Target, a C_GCAxxG_C_C family protein from Bacillota: MKGNKELAVKKFKQGYNCCQAVACAYCEELGVKEEDVFRLTEGFGLGMGGLRDTCGAVTGMFLVISLANSAGDMEHPLKTKMDTYARFREAARKFTEKNGSIYCRDLKNMDGPQPLICCTQCVEDAAALIDEMEFGQES

Starting minibinder: GLSREELLEYLRIIFDEYEDDLMEGYKEPNEEFKKFLKVIINSLEVKDKEVFYEAYKEVAEEYKKRR

Backbone model:
């Protein structure tokens, strides 16, 4: 995947949430309609609608990984499933190694004077992890 | 249009979501946040801007005390 880190940040600053910003930045490259992805990801900001669970930038990254890696083979639903799961785990591991967590509640550090990491950096880091991956036959 | 309470709820979410880029020292809205208010007003189709700006000031004070 070729990165759209700057596009993802631009979308975030225009009012997209972290999940929408990351996922929508890759829509053209993935050949999917941005409107559909924008709607699909709308609830994932602030750790899934404010629950402070998985960071929206991370769930947006997960959506992109699924779209890019999945064969979409409804007749053989297990064809790419385990590889997609493995890619999720590796991306989450790398994000956690750099940032300390994948969870909004940890990253926002709501009990402290400032976040551990800003949301823009989370968006950038998620986009960078997508860009490190190679999908399909073209590894 | 949106009630005062609905505007407060939306603004609390926006302050939380964009605090890194739009808050000075995580305490005060910066000048970019004030420009972003136009985006918020348009997105919510705000009809009564005076009520909106009063809600904005209230949430800003809450945020200043929180962090």
């Amino acid at each position: 995947m070729k990165g759209n880190k700057e596009l993802a940040v631009k979308k975030f600053k225009q009012g997209y949430n972290c999940c929408q910003a990351v996922a929508c930045a890759y829509c053209e490259e993935l050949g999917v309609k941005e409107e559909d992805v924008f709607r699909l990801t709308e609830g994932f900001g602030l750790g899934m609608g404010g629950l402070r669970d998985t960071c929206g930038a991370v769930t947006g990254m997960f959506l992109v990984i699924s779209l890019a890696n999945s064969a979409g083979d409804m007749e053989h639903p297990l064809k790419t499933k385990m590889d997609t799961y493995a890619r999720f785990r590796e991306a989450a591991r790398k994000f956690t190694e750099k940032n300390g967590s994948i969870y909004c509640r940890d990253l926002k550090n709501m009990d402290g004077p400032q976040p551990l990491i800003c949301c823009t950096q989370c968006v950038e880091d998620a986009a960078a992890l997508i860009d490190e991956m190679e999908f399909g036959q073209e590894s | 249009g949106l009630s005062r309470e609905e505007l407060l709820e939306y603004l609390r979410i926006i302050f939380d979501e964009y605090e890194d880029d739009l808050m000075e020292g995580y305490k005060e809205p910066n000048e970019e946040f004030k420009k972003f208010l136009k985006v918020i007003i348009n997105s919510l189709e705000v009809k009564d801007k005076e009520v909106f700006y009063e809600a904005y000031k209230e949430v800003a004070e809450e945020y200043k005390k929180r962090r």

All structures and outcomes here are computational predictions, and none is a laboratory measurement.

## Candidate 1

Problem: What do D20M and D21S in the binder's second helix, together with R67F at its C-terminus, do to the starting design?

Solution: Predicted binding is about the same, and the start remains the running best. There, binder D20 and D21 hydrogen-bond to the target's C119 backbone and T120 respectively, while R67 lies along the target's K108–P115 stretch. The variant cannot be placed reliably, so contacts do not explain the tie.

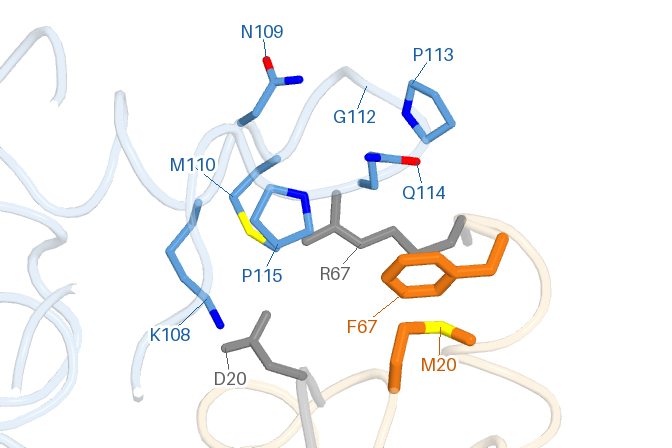
R67F and D20M, overlaid on the earlier pose near target K108–M110 and G112–P115, with old side chains gray, new ones orange and target residues blue. These views use one predicted model apiece and draw its polar contacts as dashes; only those that persist from model to model count as bonds in the text.

## Candidate 2

Problem: How does R67K alone, which keeps the terminal residue's positive charge, compare?

Solution: It is level by the score and is not kept. The arginine hydrogen-bonds to the backbone of target K108, N109 and G112. The lysine's position is uncertain, but the tie suggests that arginine is not specifically required.

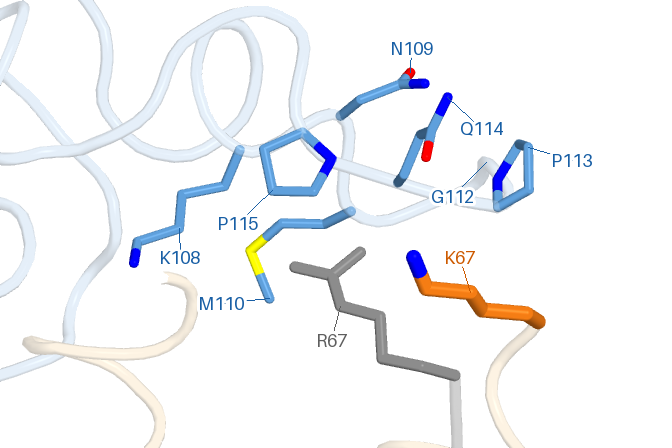
R67K beside target K108–M110 and G112–P115.

## Candidate 3

Problem: What follows when R67M is combined with D16T and E17T in the first helix?

Solution: The candidate is predicted to bind worse and is dropped. Binder D16 normally forms salt bridges with target R52 and K108, and E17 rests against target N17 and L46. Neutral threonine cannot form salt bridges, a plausible cost, but the new pose is unclear and no mutation is isolated.

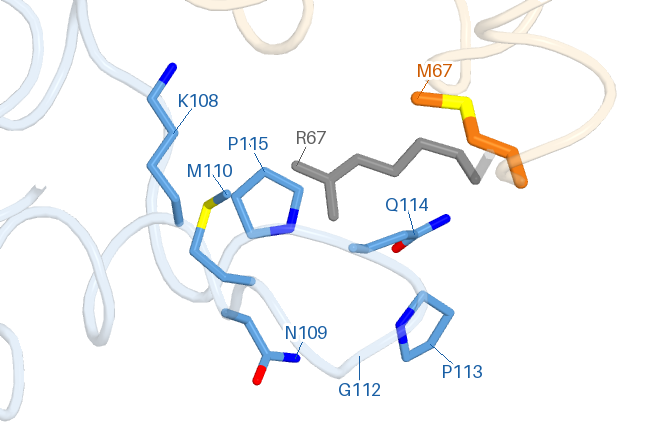
R67M near target K108–M110 and G112–P115.

## Candidate 4

Problem: What does R67F do on its own?

Solution: Expected affinity hardly changes, so the start stays. Phenylalanine touches target P115 but gives up the arginine's hydrogen bonds, and binder Y26 loses contact with target Q114 and P115. These contacts apparently contribute little.

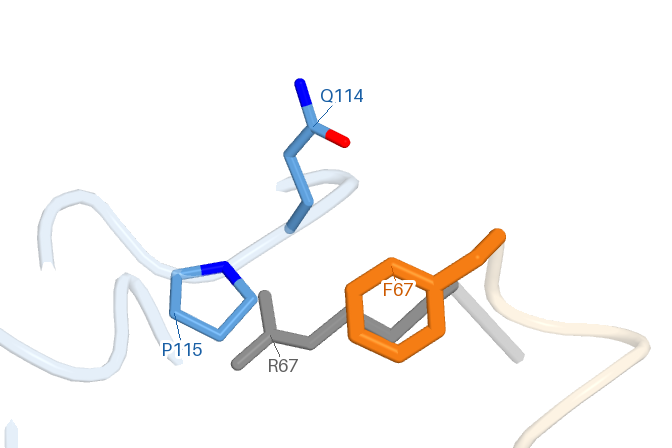
R67F by target Q114 and P115, with the old binder overlaid on the new pose.

## Candidate 5

Problem: How does the binder fare with D16Y in the first helix plus D21W and Y26H in the second?

Solution: It is inferior by the score and is set aside. The mutations replace the acid paired with target R52 and K108, the hydrogen-bond partner of target T120, and the ring against target Q114 and P115. Losing D16 is a suspect shared with candidate 3, though no dependable structure supports that reading.

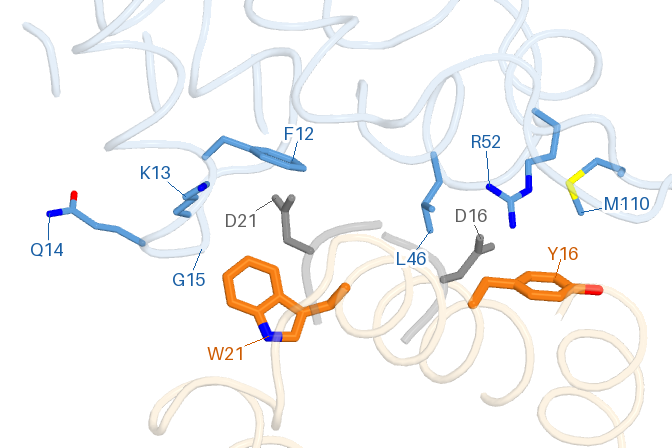
D16Y and D21W among target F12–G15, L46, R52 and M110.

## Candidate 6

Problem: D21L exchanges a second-helix acid for a hydrophobic side chain of similar shape. What is the effect?

Solution: It is expected to enhance affinity greatly, and this candidate becomes the running best. The hydrogen bond to target T120 gives way to leucine packing against target F12 and K13. Binder E32 also gains a salt bridge with K13, while binder Y26 leaves target Q114 and P115. An aromatic ring and the carbon chain of a lysine probably make better neighbours for leucine than for a carboxylate, which is costly to remove from water.

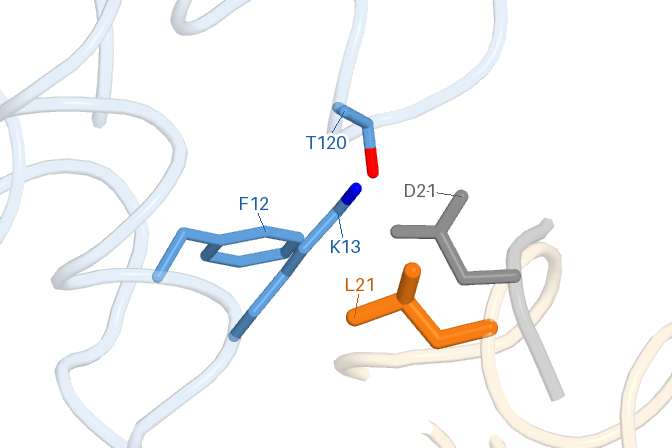
D21L with target F12, K13 and T120.

## Candidate 7

Problem: With L21 in place, what comes of I13Y in the first helix, Y18W in the following loop and V39I in the third helix?

Solution: The result is predicted to bind better, and all three mutations carry forward. Binder Y13 and I39 settle against target L46 and Q14 respectively, which their predecessors only grazed. W18 keeps the tyrosine's packing with target F12 and G15, extends it to Y16 and N17, and hydrogen-bonds to the backbone of F12 instead of G15 and Y16.

Binder E17 gains contact with target F12 and a hydrogen bond to the target's C18 backbone, while L21 loses F12. The larger side chains seem to fill the interface more fully, but none can be credited individually.

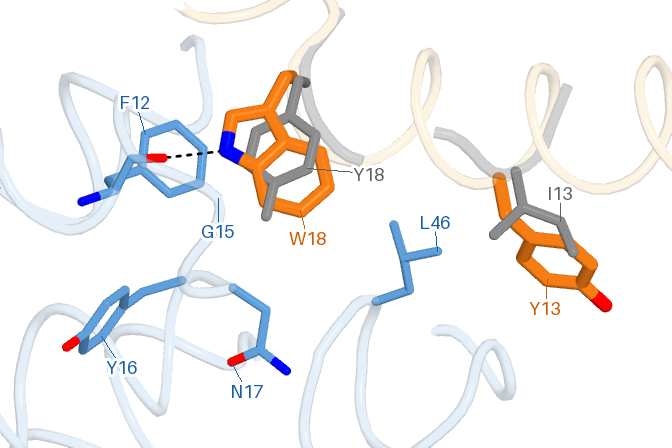
Y18W and I13Y against target F12, G15, Y16, N17 and L46.

## Candidate 8

Problem: W18M puts a flexible side chain in the binder's loop. How does it rank?

Solution: It is far inferior by the score, so W18 stays. Methionine still meets target F12 and G15, but loses Y16, N17 and the hydrogen bond to F12. Binder E17 and E19 also lose contacts, although D20 and L21 gain some. A slim chain probably cannot replace the indole's broad face and NH donor.

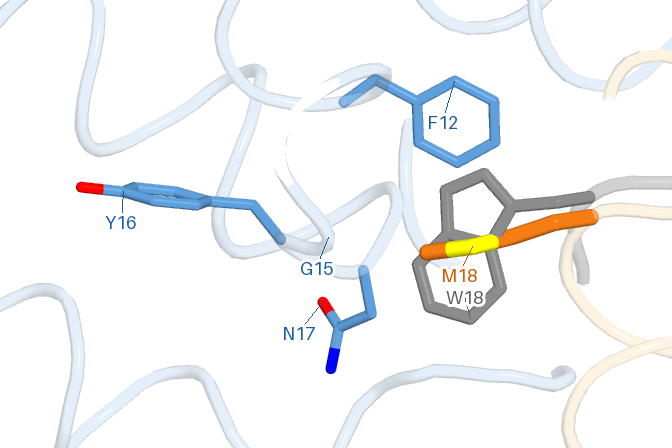
W18M beside target F12, G15, Y16 and N17.

## Candidate 9

Problem: What about W18L, a branched hydrophobic residue at the same position?

Solution: This is expected to be a much weaker binder and is discarded. Leucine reaches only target F12, and binder E17 again loses its contacts with target F12 and C18. Hydrophobicity alone appears insufficient here.

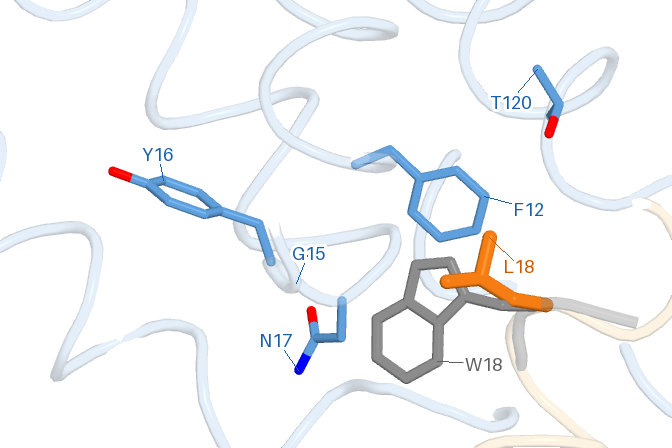
W18L with target F12, G15, Y16, N17 and T120.

## Candidate 10

Problem: What happens when I39A trims a third-helix side chain to a methyl group?

Solution: The mutation is expected to reduce affinity sharply, and I39 is retained. Isoleucine leans on target Q14, whereas alanine has no lasting contact with the target. Binder F36 picks up Q14, and W18 trades packing with target N17 for a hydrogen bond to the Y16 backbone. The isoleucine may help seat this whole region.

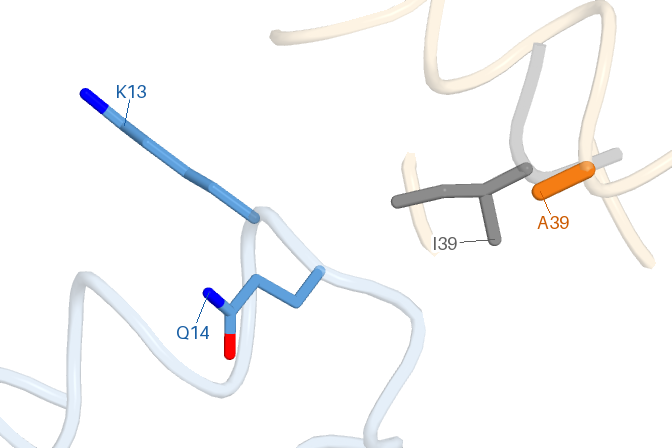
I39A near target K13 and Q14.

## Candidate 11

Problem: F36Y adds a hydroxyl to a ring in the third helix. How does the design respond?

Solution: It is predicted to bind worse, so F36 remains. Either ring sits against target K13. Elsewhere, binder W18 and R67 gain contacts, but E17 loses those with target F12, N17 and C18. The cost may be indirect, since the ring's own contacts do not explain it.

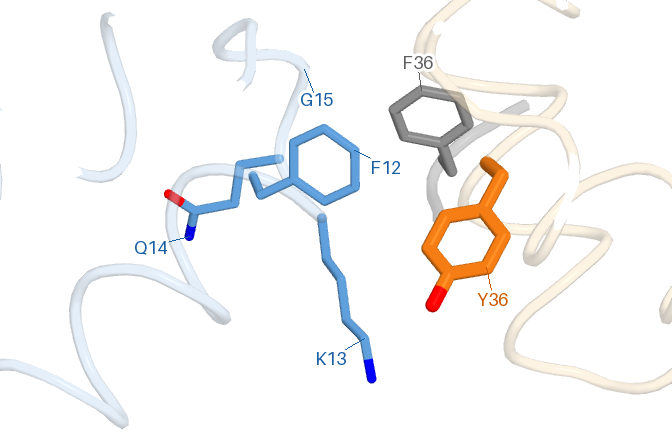
F36Y alongside target F12, K13, Q14 and G15.

## Candidate 12

Problem: What does an aromatic side chain at binder position 39, I39Y, do?

Solution: Predicted binding is far worse, and the running best stands. Despite its size, tyrosine loses the contact with target Q14 and finds no steady substitute. Together with the alanine result, this suggests that the position depends on fit more than on sheer bulk.

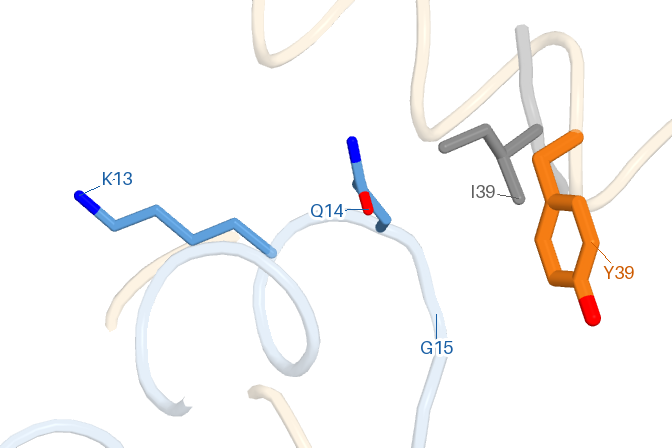
I39Y near target K13, Q14 and G15.

## Candidate 13

Problem: How does E19Y, at the start of the second helix, compare with the running best?

Solution: It is expected to be a weaker binder and is not adopted. The glutamate's salt bridge with target K108 is exchanged for tyrosine contact with target P115, which binder R67 no longer touches. The charge pair seems worth more than the new packing.

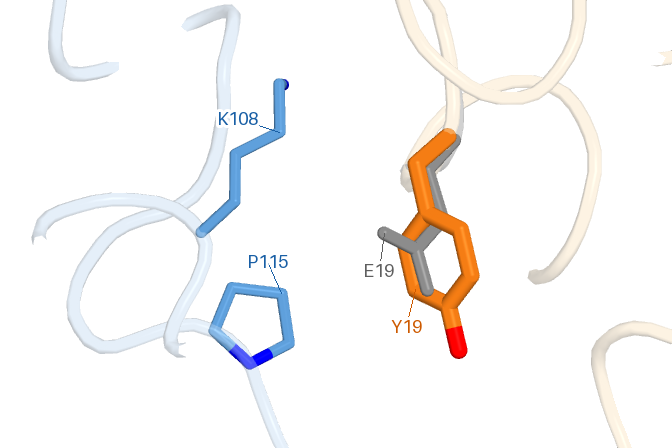
E19Y with target K108 and P115.

## Candidate 14

Problem: Y63W enlarges an aromatic residue in the fourth helix. What is the outcome?

Solution: The candidate is superior by the score and takes over as the running best. Tyrosine has no persistent target contact, but tryptophan reaches target M110, whose flexible, sulfur-containing side chain is a good partner for aromatic rings. That packing probably helps. The model also regains the salt bridge between binder D16 and target K108, while binder E17 loses target F12.

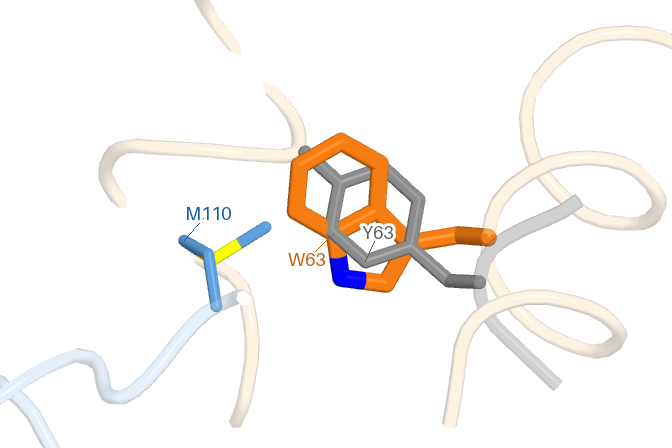
Y63W next to target M110.

## Candidate 15

Problem: What results from D20S, a smaller, neutral residue in the second helix?

Solution: It is expected to reduce affinity, so D20 is kept. In the running best, the aspartate touches target C118 and hydrogen-bonds to T120. Serine only brushes them, and binder L21 loses target K13. Shorter reach may be responsible, which would fit the tie seen with the longer methionine in candidate 1, although other mutations accompany it there.

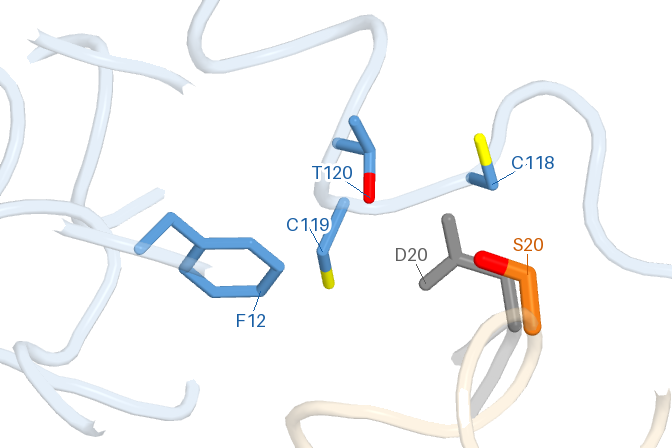
D20S near target F12, C118, C119 and T120.

## Candidate 16

Problem: How do E17F in the first helix, I39N in the third and terminal R67Y fare together?

Solution: The combination is far inferior by the score and is dropped. It replaces the residues that meet target N17, G45, L46 and C18 (E17), Q14 (I39) and the stretch from K108 (R67). No trustworthy pose emerges. The sensitivity of position 39 makes I39N a suspect, but its share is unknown.

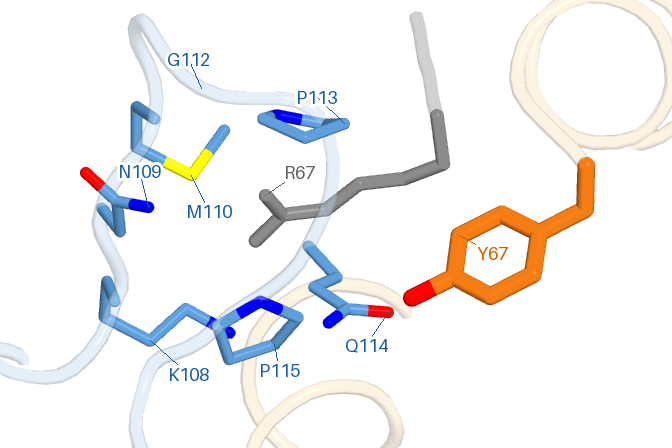
R67Y, superimposed on the earlier pose, by target K108–M110 and G112–P115.

## Candidate 17

Problem: D16V, D20I and R67Q each neutralize a charged binder residue. What is their joint effect?

Solution: The variant is predicted to bind much worse and is not carried forward. Its placement is unresolved, but valine cannot reproduce the salt bridges with target R52 and K108, nor isoleucine a side-chain hydrogen bond to target T120. Since position 67 tolerates other changes, the lost acids are the likelier cause.

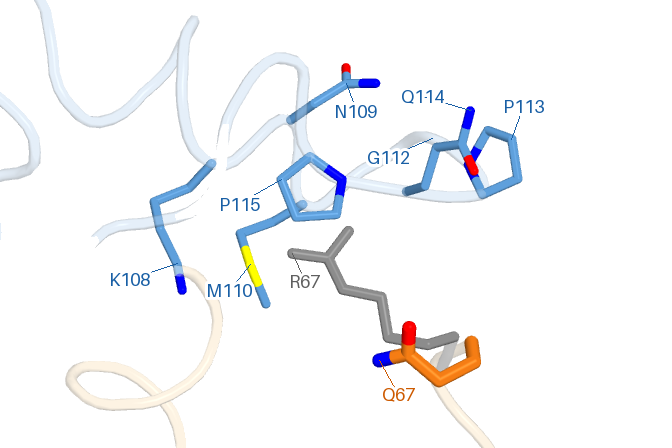
R67Q, overlaid on the earlier pose, near target K108–M110 and G112–P115.

## Candidate 18

Problem: What happens with D16P in the first helix plus D20A and L21Y in the second?

Solution: A large drop in affinity is expected, leaving the running best unchanged. The same acids disappear, along with the leucine against target K13, and proline may distort the helix. The model gives no reliable arrangement, and these effects cannot be separated.

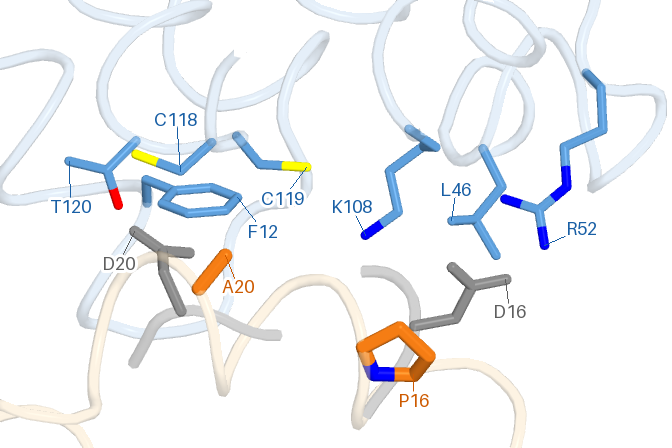
D16P and D20A, placed on the earlier pose, with target F12, L46, R52, K108 and C118–T120.

## Candidate 19

Problem: Y13I returns a first-helix position to its starting residue. How does it compare?

Solution: It is about even by the score, and Y13 stays. Isoleucine makes only glancing contact with target L46, so the tyrosine's closer packing seems to add little. Candidate 7's gain therefore more likely comes from Y18W, V39I or both.

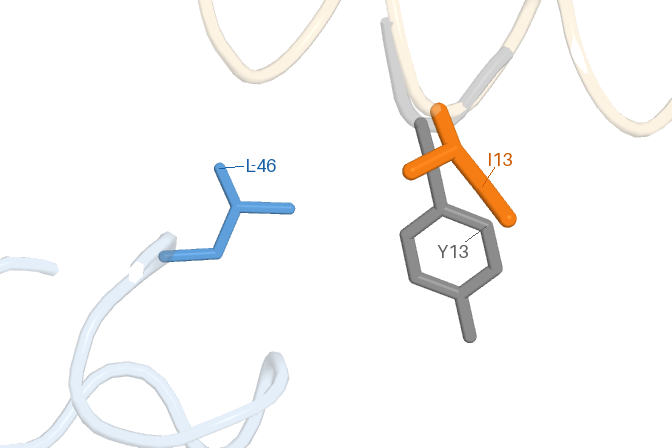
Y13I beside target L46.

## The overall best design

Candidate 14 carries I13Y, Y18W, D21L, V39I and Y63W. It is predicted to bind far better than the start, and its interface is modelled with confidence.

Its sequence: GLSREELLEYLRYIFDEWEDLLMEGYKEPNEEFKKFLKIIINSLEVKDKEVFYEAYKEVAEEWKKRR

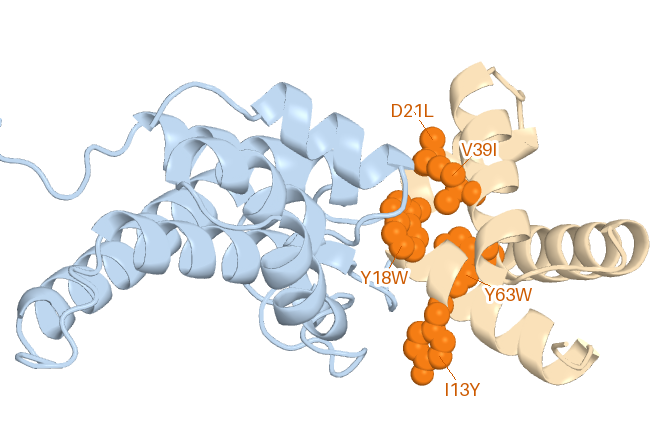
The whole final complex, with the target pale blue, the binder pale orange and side chains that differ from the start as orange spheres.

## What this target wants from a binder

The predictions favor closely fitted hydrophobic side chains along the target's F12–N17 segment. Binder position 18 prefers tryptophan, which offers both a broad ring and a hydrogen bond to the target backbone. Leucine suits position 21, beside target K13, and isoleucine suits position 39, against target Q14. Phenylalanine is preferred to tyrosine at position 36. On a separate patch, tryptophan at position 63 adds contact with target M110.

They also favor keeping the binder's acids where these have partners: D16 with target R52 and K108, E19 with K108, and D20 with target T120. Single mutations support E19 and D20, whereas the evidence for D16 and its neighbour E17 comes only from combinations. Binder positions 13 and 67 appear more forgiving, despite their modelled contacts.

The predictions argue against methionine or leucine at position 18, a tiny or aromatic residue at position 39, and giving up the salt bridges to the target's basic residues.